Redesigning a helical minibinder against FliJ

A histidine stands out on the helical surface bound here, amid leucines, a methionine and a valine, offering both a flat ring to lean on and nitrogens for hydrogen bonds. It belongs to the flagellar protein FliJ from Anaerolinea thermolimosa. All structures and binding outcomes described here come from computation, not from measurement.

Target sequence: MSMPPAFSLQSVLDVRHNRVEALEIELGRLLAMQLNAQNLLAGLCETQKGLMNQLVEAQQGEIDLFKIRVLHDDLRVVGERMETVKEELSRLEMQIEKKRRDLVAARQEEETLQILRRKRLEAYQAEQARVEMAFQDDLYIAQAFRQRYQEI

Starting binder, 63 residues: MTAEEREIREMRYFIRTTRRLLRRYAASGGDNAEAQEILEQTLRFFQEFLREAERRYRRSRRR

In silico complex, binder last:
């Protein structure tokens, strides 16, 4: 069986496939960053709760103003860190949503060319089968013709 | 009771306790401006935390 002809749009298909792979890698990176940021925010929330409990305890009995000021400073720092992480999560959500849309579009573009390549291969194979059938039919006609004229 | 409902109730209790303590310092007539300032800041922290807990609770009930 002869090799089918090269797909004329193969270099375009390769580019589209590489784009899909690049988008998949970047989406994975963004999702990992999102998970890490979510875990950090959860840890900061737990730290905030712990500091709140210490603040409640520091108000019982005689009040230690120095300890309470330290707790206020710690709460301020934790709150600032939490806001920074919330901003990062907001940016990540926008980036992830965009990448998901880009990936869907890129996958559709690649699939369109994969379907075209498949159809061209099928058409080539169908034509090769047609050529072979015509060759076999010619052999039968030639053989039948020789037999008719050899017997007189 | 959910964990969110418990959190909200506990924070409301802390806010009320802090307000009571502030009223005691105001009524004492002594020089305790620093203690009052510190407790007012404590109250602001508890109030902000309560607002955040209430927002989380409302989001969970919308589902």
């Amino acid at each position: 069986m002869s090799m089918p002809p090269a797909f004329s749009l193969q270099s375009v298909l390769d580019v589209r496939h590489n784009r899909v792979e690049a988008l998949e890698i970047e989406l994975g990176r963004l999702l990992a960053m999102q998970l890490n940021a979510q875990n950090l925010l959860a840890g900061l929330c737990e730290t905030q709760k712990g500091l709140m409990n210490q603040l409640v305890e520091a108000q019982q009995g005689e009040i230690d103003l120095f300890k309470i000021r330290v707790l206020h400073d710690d709460l301020r720092v934790v709150g600032e860190r939490m806001e920074t992480v919330k901003e990062e999560l907001s940016r990540l959500e926008m980036q992830i949503e965009k990448k998901r849309r880009d990936l869907v579009a890129a996958r559709q573009e690649e699939e369109t060319l994969q379907i075209l390549r498949r159809k061209r291969l099928e058409a080539y194979q169908a034509e090769q089968a047609r050529v072979e059938m015509a060759f076999q039919d010619d052999l039968y006609i030639a053989q039948a013709f020789r037999q008719r004229y050899q017997e007189i | 009771m959910t964990a969110e409902e418990r959190e909200i109730r506990e924070m409301r209790y802390f806010i009320r306790t802090t307000r009571r303590l502030l009223r005691r310092y105001a009524a004492s007539g002594g020089d305790n401006a620093e203690a009052q300032e510190i407790l007012e800041q404590t109250l602001r922290f508890f109030q902000e935390f309560l607002r955040e807990a209430e927002r989380r609770y409302r989001r969970s009930r919308r589902r």

The histidine is H72. The site runs along one target helix (Q48 to Q59), through a loop (Q60 to I63) and into another helix (L65 to L75). From the binder's first helix, F14 rests on V56, T18 hydrogen-bonds to Q59 and Y25 lies against I63. Its second helix supplies most of the interface: E34 and E37 pair with target R69, I38 through I45's position run past H72, and F46 and F49 share M52.

Edits always refer to the binder. Each variant is built on the baseline, meaning the best design so far, and is compared with it.

1. E34Y + F49M is predicted to bind far more weakly, so the baseline stays. In the second helix, E34 touches target L65 and forms a salt bridge with R69, while F49 covers Q48 and M52. The variant gives up a charge at one end of the interface and a ring at the other. It has no reliable modelled pose, and either loss could be responsible.

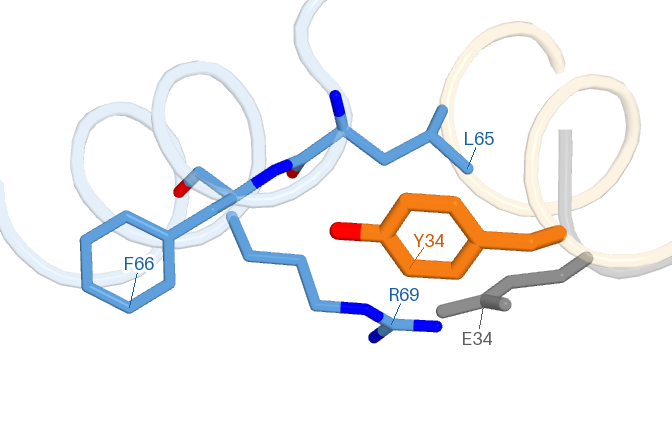
E34Y laid onto the baseline's pose near L65, F66 and R69, with the old side chain gray, the new one orange and target residues blue. These views use one predicted model apiece and draw its polar contacts as dashes; a bond that most other predictions lack is treated as absent in the text.

2. With Y25Q + F46R, computed binding drops sharply, and both edits are discarded. Y25 lies against I63 in the target loop, and F46 sits on the greasy patch of M52, L55 and V56. No dependable placement emerges. Burying a charged arginine there would probably be costly, though the smaller, polar Q25 may contribute.

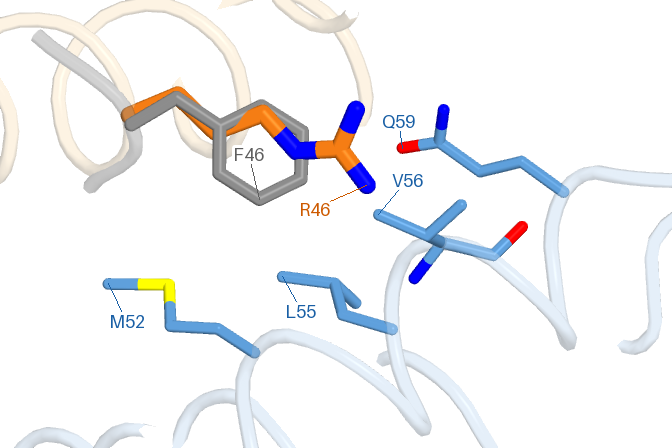
F46R overlaid on the baseline's pose beside target M52, L55, V56 and Q59.

3. R9A + F45I is predicted to improve binding and becomes the baseline. Position 9, in the first helix, has no lasting target contact as either residue. F45 touches target H72 and L75, whereas I45 keeps only H72, and binder F49 now reaches L75. A compact hydrophobe may fit better beside the histidine, or alanine may favor the helix, but the contacts do not settle it.

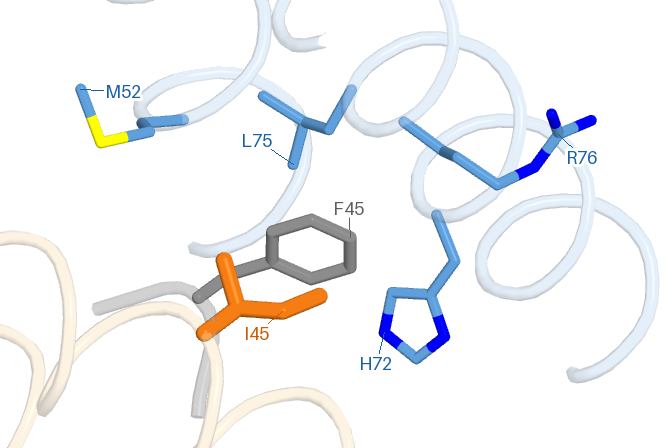
F45I with target M52, H72, L75 and R76.

4. E34D + F46L is predicted to impair binding severely and is not kept. Both edits look conservative, yet the model cannot place the variant with confidence. Aspartate keeps the charge but has less reach toward target R69. Leucine stays hydrophobic but offers M52, L55 and V56 less surface than a ring.

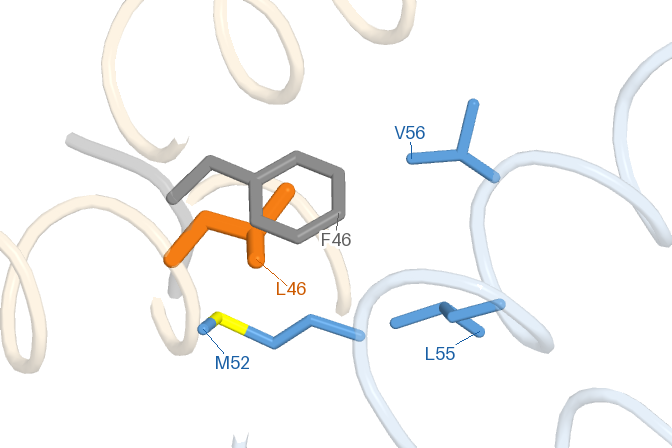
F46L next to target M52, L55 and V56.

5. I38Y + F49H leaves computed binding about the same, so the baseline stands. Y38 keeps the isoleucine's contacts with target L65, I68 and R69 and adds H72. H49 stays on Q48 and M52 and gains a hydrogen bond to Q48, but lets go of L75. The salt bridge from binder E34 to R69 also disappears, so gains and losses may cancel.

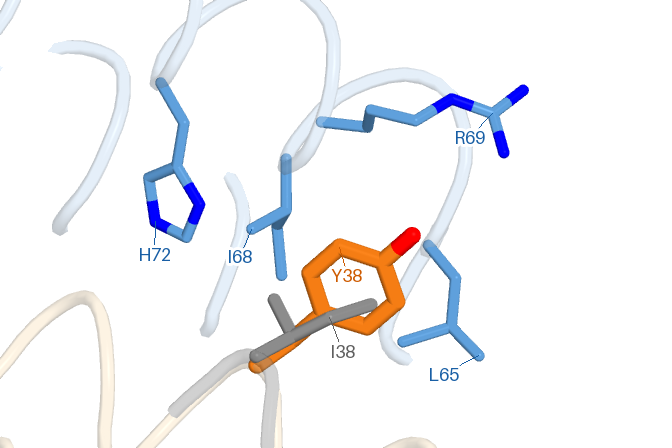
I38Y among target L65, I68, R69 and H72.

6. For F46M + F49M, computed binding goes down steeply, and neither edit is retained. These phenylalanines sit a helical turn apart and together cover the target's M52 and its neighbors. Their methionine replacements yield no trustworthy pose. Since methionine is also hydrophobic, the rigid, flat shape of at least one ring probably matters.

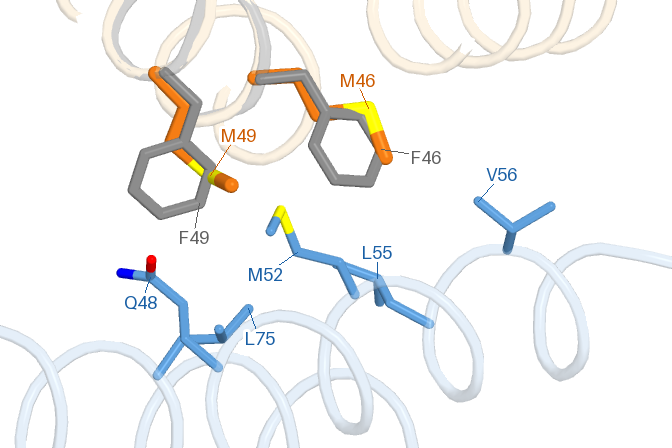
F49M and F46M laid onto the baseline's pose by target Q48, M52, L55, V56 and L75.

7. M11Q + I45E is predicted to bind much more weakly and is set aside. M11, in the first helix, touches target M52, and I45 leans on H72. Both become polar, and the resulting binding geometry is uncertain. Loss of nonpolar cover is a reasonable explanation, though it cannot be pinned on one position.

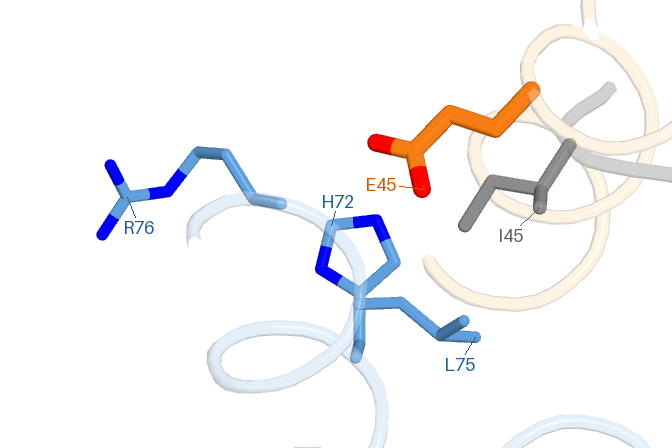
I45E near target H72, L75 and R76.

8. Y25F + F49Y makes little difference to predicted binding, and the baseline is unchanged. F25 rests on target I63 as the tyrosine does, and Y49 covers Q48, M52 and L75 as the phenylalanine does. One hydroxyl leaves and another arrives, which suggests that the rings do most of the work at both positions.

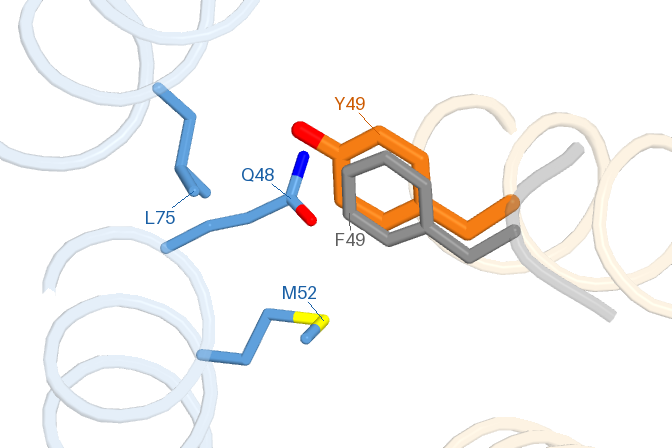
F49Y against target Q48, M52 and L75.

9. F46L + F49N is predicted to impair binding greatly and is dropped. The rings covering target Q48, M52, L55, V56 and L75 give way to a smaller hydrophobe and a short amide, leaving no convincing pose. Histidine at 49 is accommodated in variant 5, so lost size and shape seem likelier causes than polarity alone.

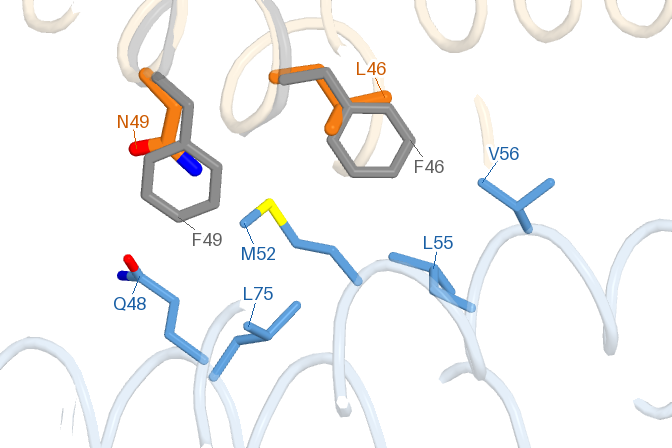
F49N and F46L superimposed on the baseline's pose with target Q48, M52, L55, V56 and L75.

10. With F14M + A35W, computed binding falls a long way, and the baseline holds. F14 brings the first helix against target V56, while A35 in the second helix sits close to L65. The variant cannot be positioned reliably. Tryptophan may be too bulky for the alanine's space, or methionine may be a poor substitute for the ring.

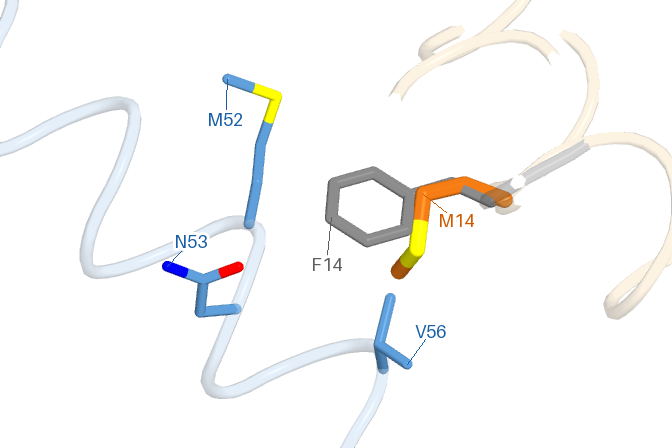
F14M laid onto the baseline's pose near target M52, N53 and V56.

11. L39S + F49N is predicted to bind far more weakly and goes no further. L39 lies against target Q59, and F49 against Q48, M52 and L75. Both replacements are small and polar, and no clear binding mode remains. They probably leave too little surface to bury, and serine is also a poorer helix former than leucine.

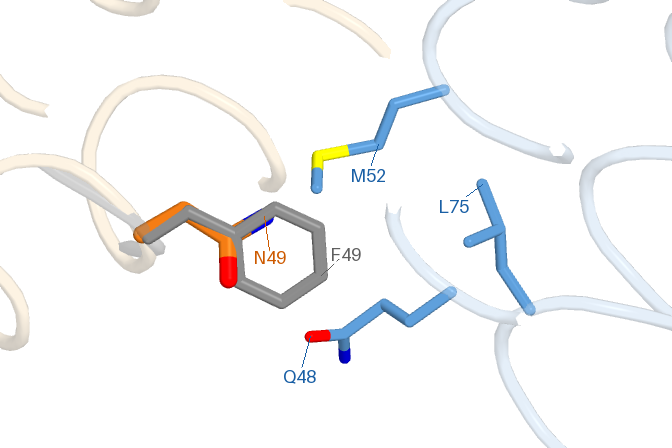
F49N overlaid on the baseline's pose beside target Q48, M52 and L75.

12. E7D + I38L is predicted to bind more tightly, and both edits enter the baseline. E7, early in the first helix, has no persistent partner, while D7 just grazes target K49, which has the opposite charge. L38 keeps L65, I68 and R69 and extends to H72, although binder A35 loses touch with L65. Leucine branches farther from the backbone and may fill this space better, but its effect cannot be separated from that of D7.

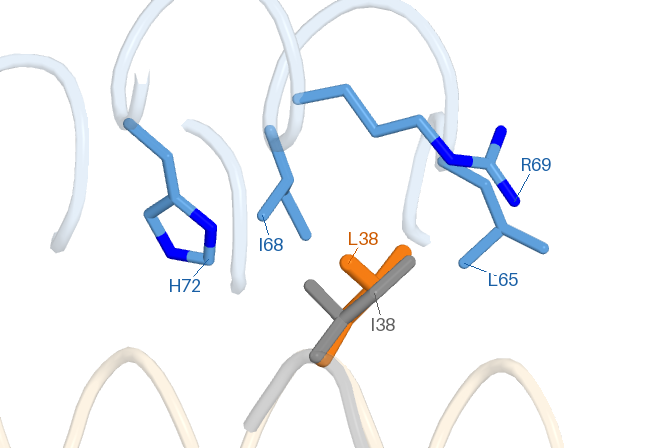
I38L among target L65, I68, R69 and H72.

13. L38F + T42M sends computed binding sharply down and is rejected. T42 sits mid-interface, touching target L55 and Q59 and hydrogen-bonding to Q59 and H72. Methionine removes that hydroxyl and adds bulk, and the variant has no credible pose. Tyrosine fits at 38 in variant 5, so T42M is the stronger suspect, though the enlarged side chains could also crowd each other.

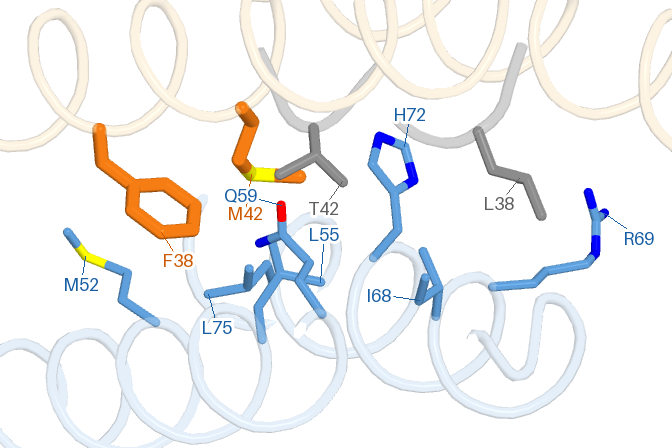
T42M and L38F with target M52, L55, Q59, I68, R69, H72 and L75.

14. T18H + E34W is predicted to impair binding heavily, so the baseline remains. T18 now only brushes target Q59, while E34 lies along L65 and R69 and pairs with the arginine's charge. With rings at both positions, the model finds no secure placement. Crowding or the lost salt bridge might be involved.

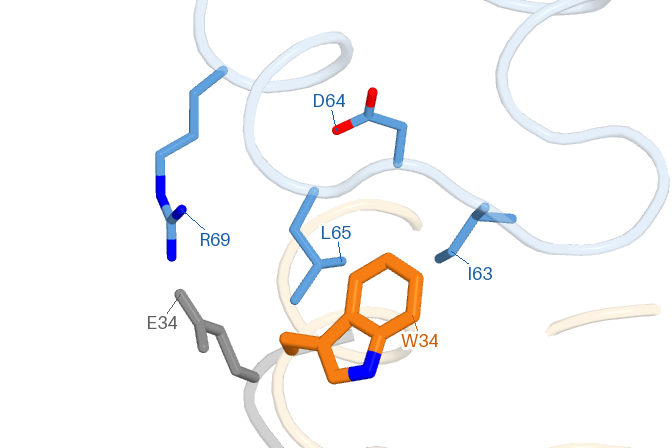
E34W laid onto the baseline's pose near target I63, D64, L65 and R69.

15. Q41N + F49M is predicted to bind much more weakly and is not adopted. Q41 leans on target H72 from the second helix, and asparagine shortens its reach. The pose is again unresolved. Every variant so far with M49 has had a large predicted loss, which points to the missing ring over Q48, M52 and L75, though the edit never appears alone.

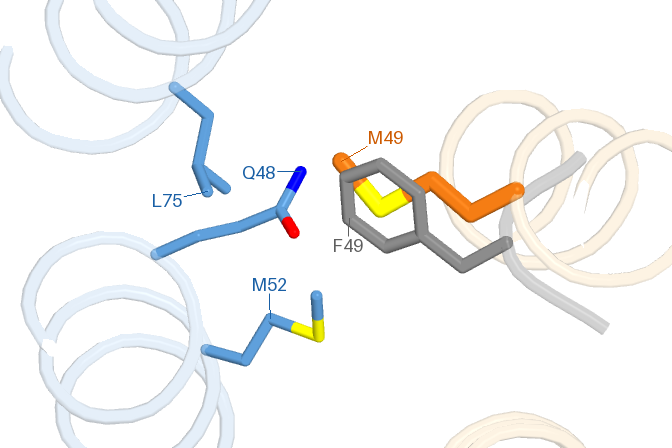
F49M beside target Q48, M52 and L75.

16. With T18M + E34G, computed binding is essentially level, and the baseline is kept. G34 gives up the contacts with target L65 and R69, salt bridge included. M18 goes from the threonine's faint touch on Q59 to resting on both V56 and Q59. Nearby, binder E10 pairs with K49, F14 reaches N53 and T17 meets V56. These first-helix gains may compensate, so the E34 bridge is not indispensable, and its loss may not explain variants 1, 4 and 14.

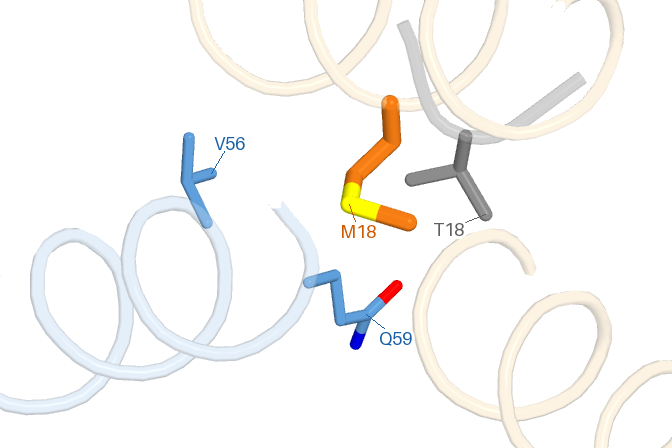
T18M next to target V56 and Q59.

17. L21A + T42S is predicted to improve binding and becomes the new baseline. L21, in the first helix, lies on target Q59 and I63, whereas A21 hardly reaches Q59. S42 sheds the threonine's packing against L55 and Q59 but keeps the hydrogen bonds to Q59 and H72. Binder R24 now rests on G61 and hydrogen-bonds to the backbone of Q59 and G61. The smaller side chains plausibly let it approach the loop, though neither edit is tested separately.

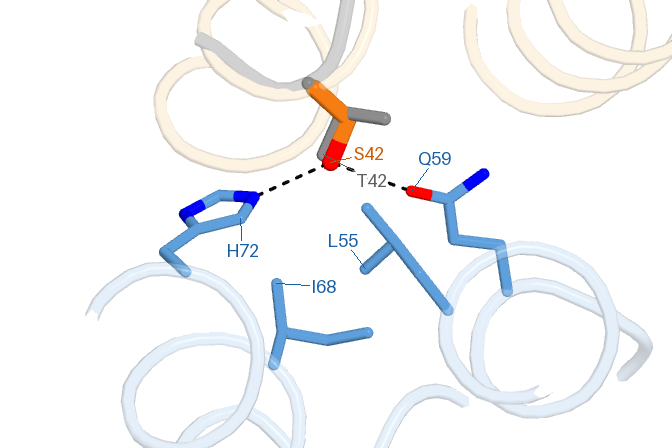
T42S with target L55, Q59, I68 and H72.

18. T17A + Q41T leaves predicted binding roughly unchanged and is not carried forward. T17 skims target V56 and Q60, while A17 settles on V56, and T41 touches H72 as the glutamine does. Binder A21, A35 and S42 gain packing on Q59, L65 and L55 respectively, but R24 loses its hold on the loop. The exchange appears to be an even one.

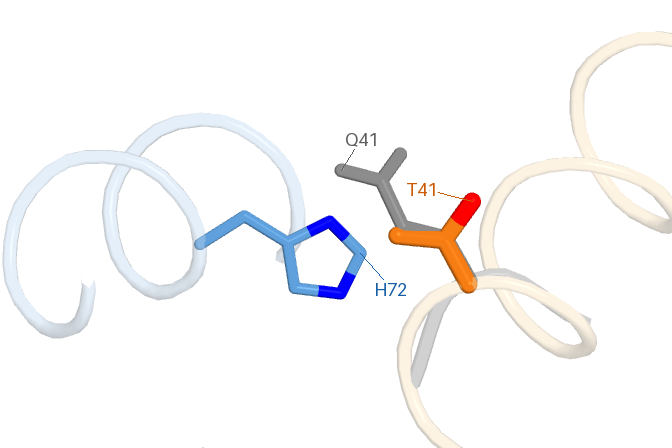
Q41T beside target H72.

The best design overall is variant 17, which carries E7D + R9A + L21A + I38L + F45I + T42S. It is predicted to bind far more tightly than the start, with a confidently modelled interface in which D7 forms a salt bridge with target K49.

Final sequence: MTAEERDIAEMRYFIRTTRRALRRYAASGGDNAEAQELLEQSLRIFQEFLREAERRYRRSRRR

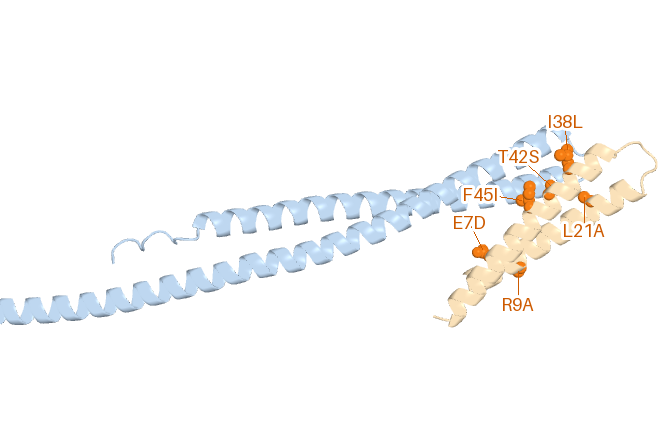
The whole final complex, with the target pale blue, the binder pale orange and side chains that differ from the start as orange spheres.

So what does this target want? The predictions favor aromatic cover around its M52, with phenylalanine at binder position 46 and a ring at 49, where tyrosine and histidine are also tolerated. F14 and M11 complete that cover. Around target H72, they favor leucine at 38, isoleucine at 45 and a small hydroxyl side chain at 42 that also bonds to Q59. At the target loop, they favor a ring at 25, leucine at 39, and a small residue at 21 alongside R24. Acids at 7 and 34 complement K49 and R69, although the one at 34 can be traded for other contacts.

Changes to avoid, going by the predicted losses, are replacing F46, removing the ring at 49, making 11, 39 or 45 polar, and putting large rings at 34 or 35 or a long side chain at 42. Because every edit comes in a pair, the warnings are firmest at 46 and 49, where the losses recur with different partners.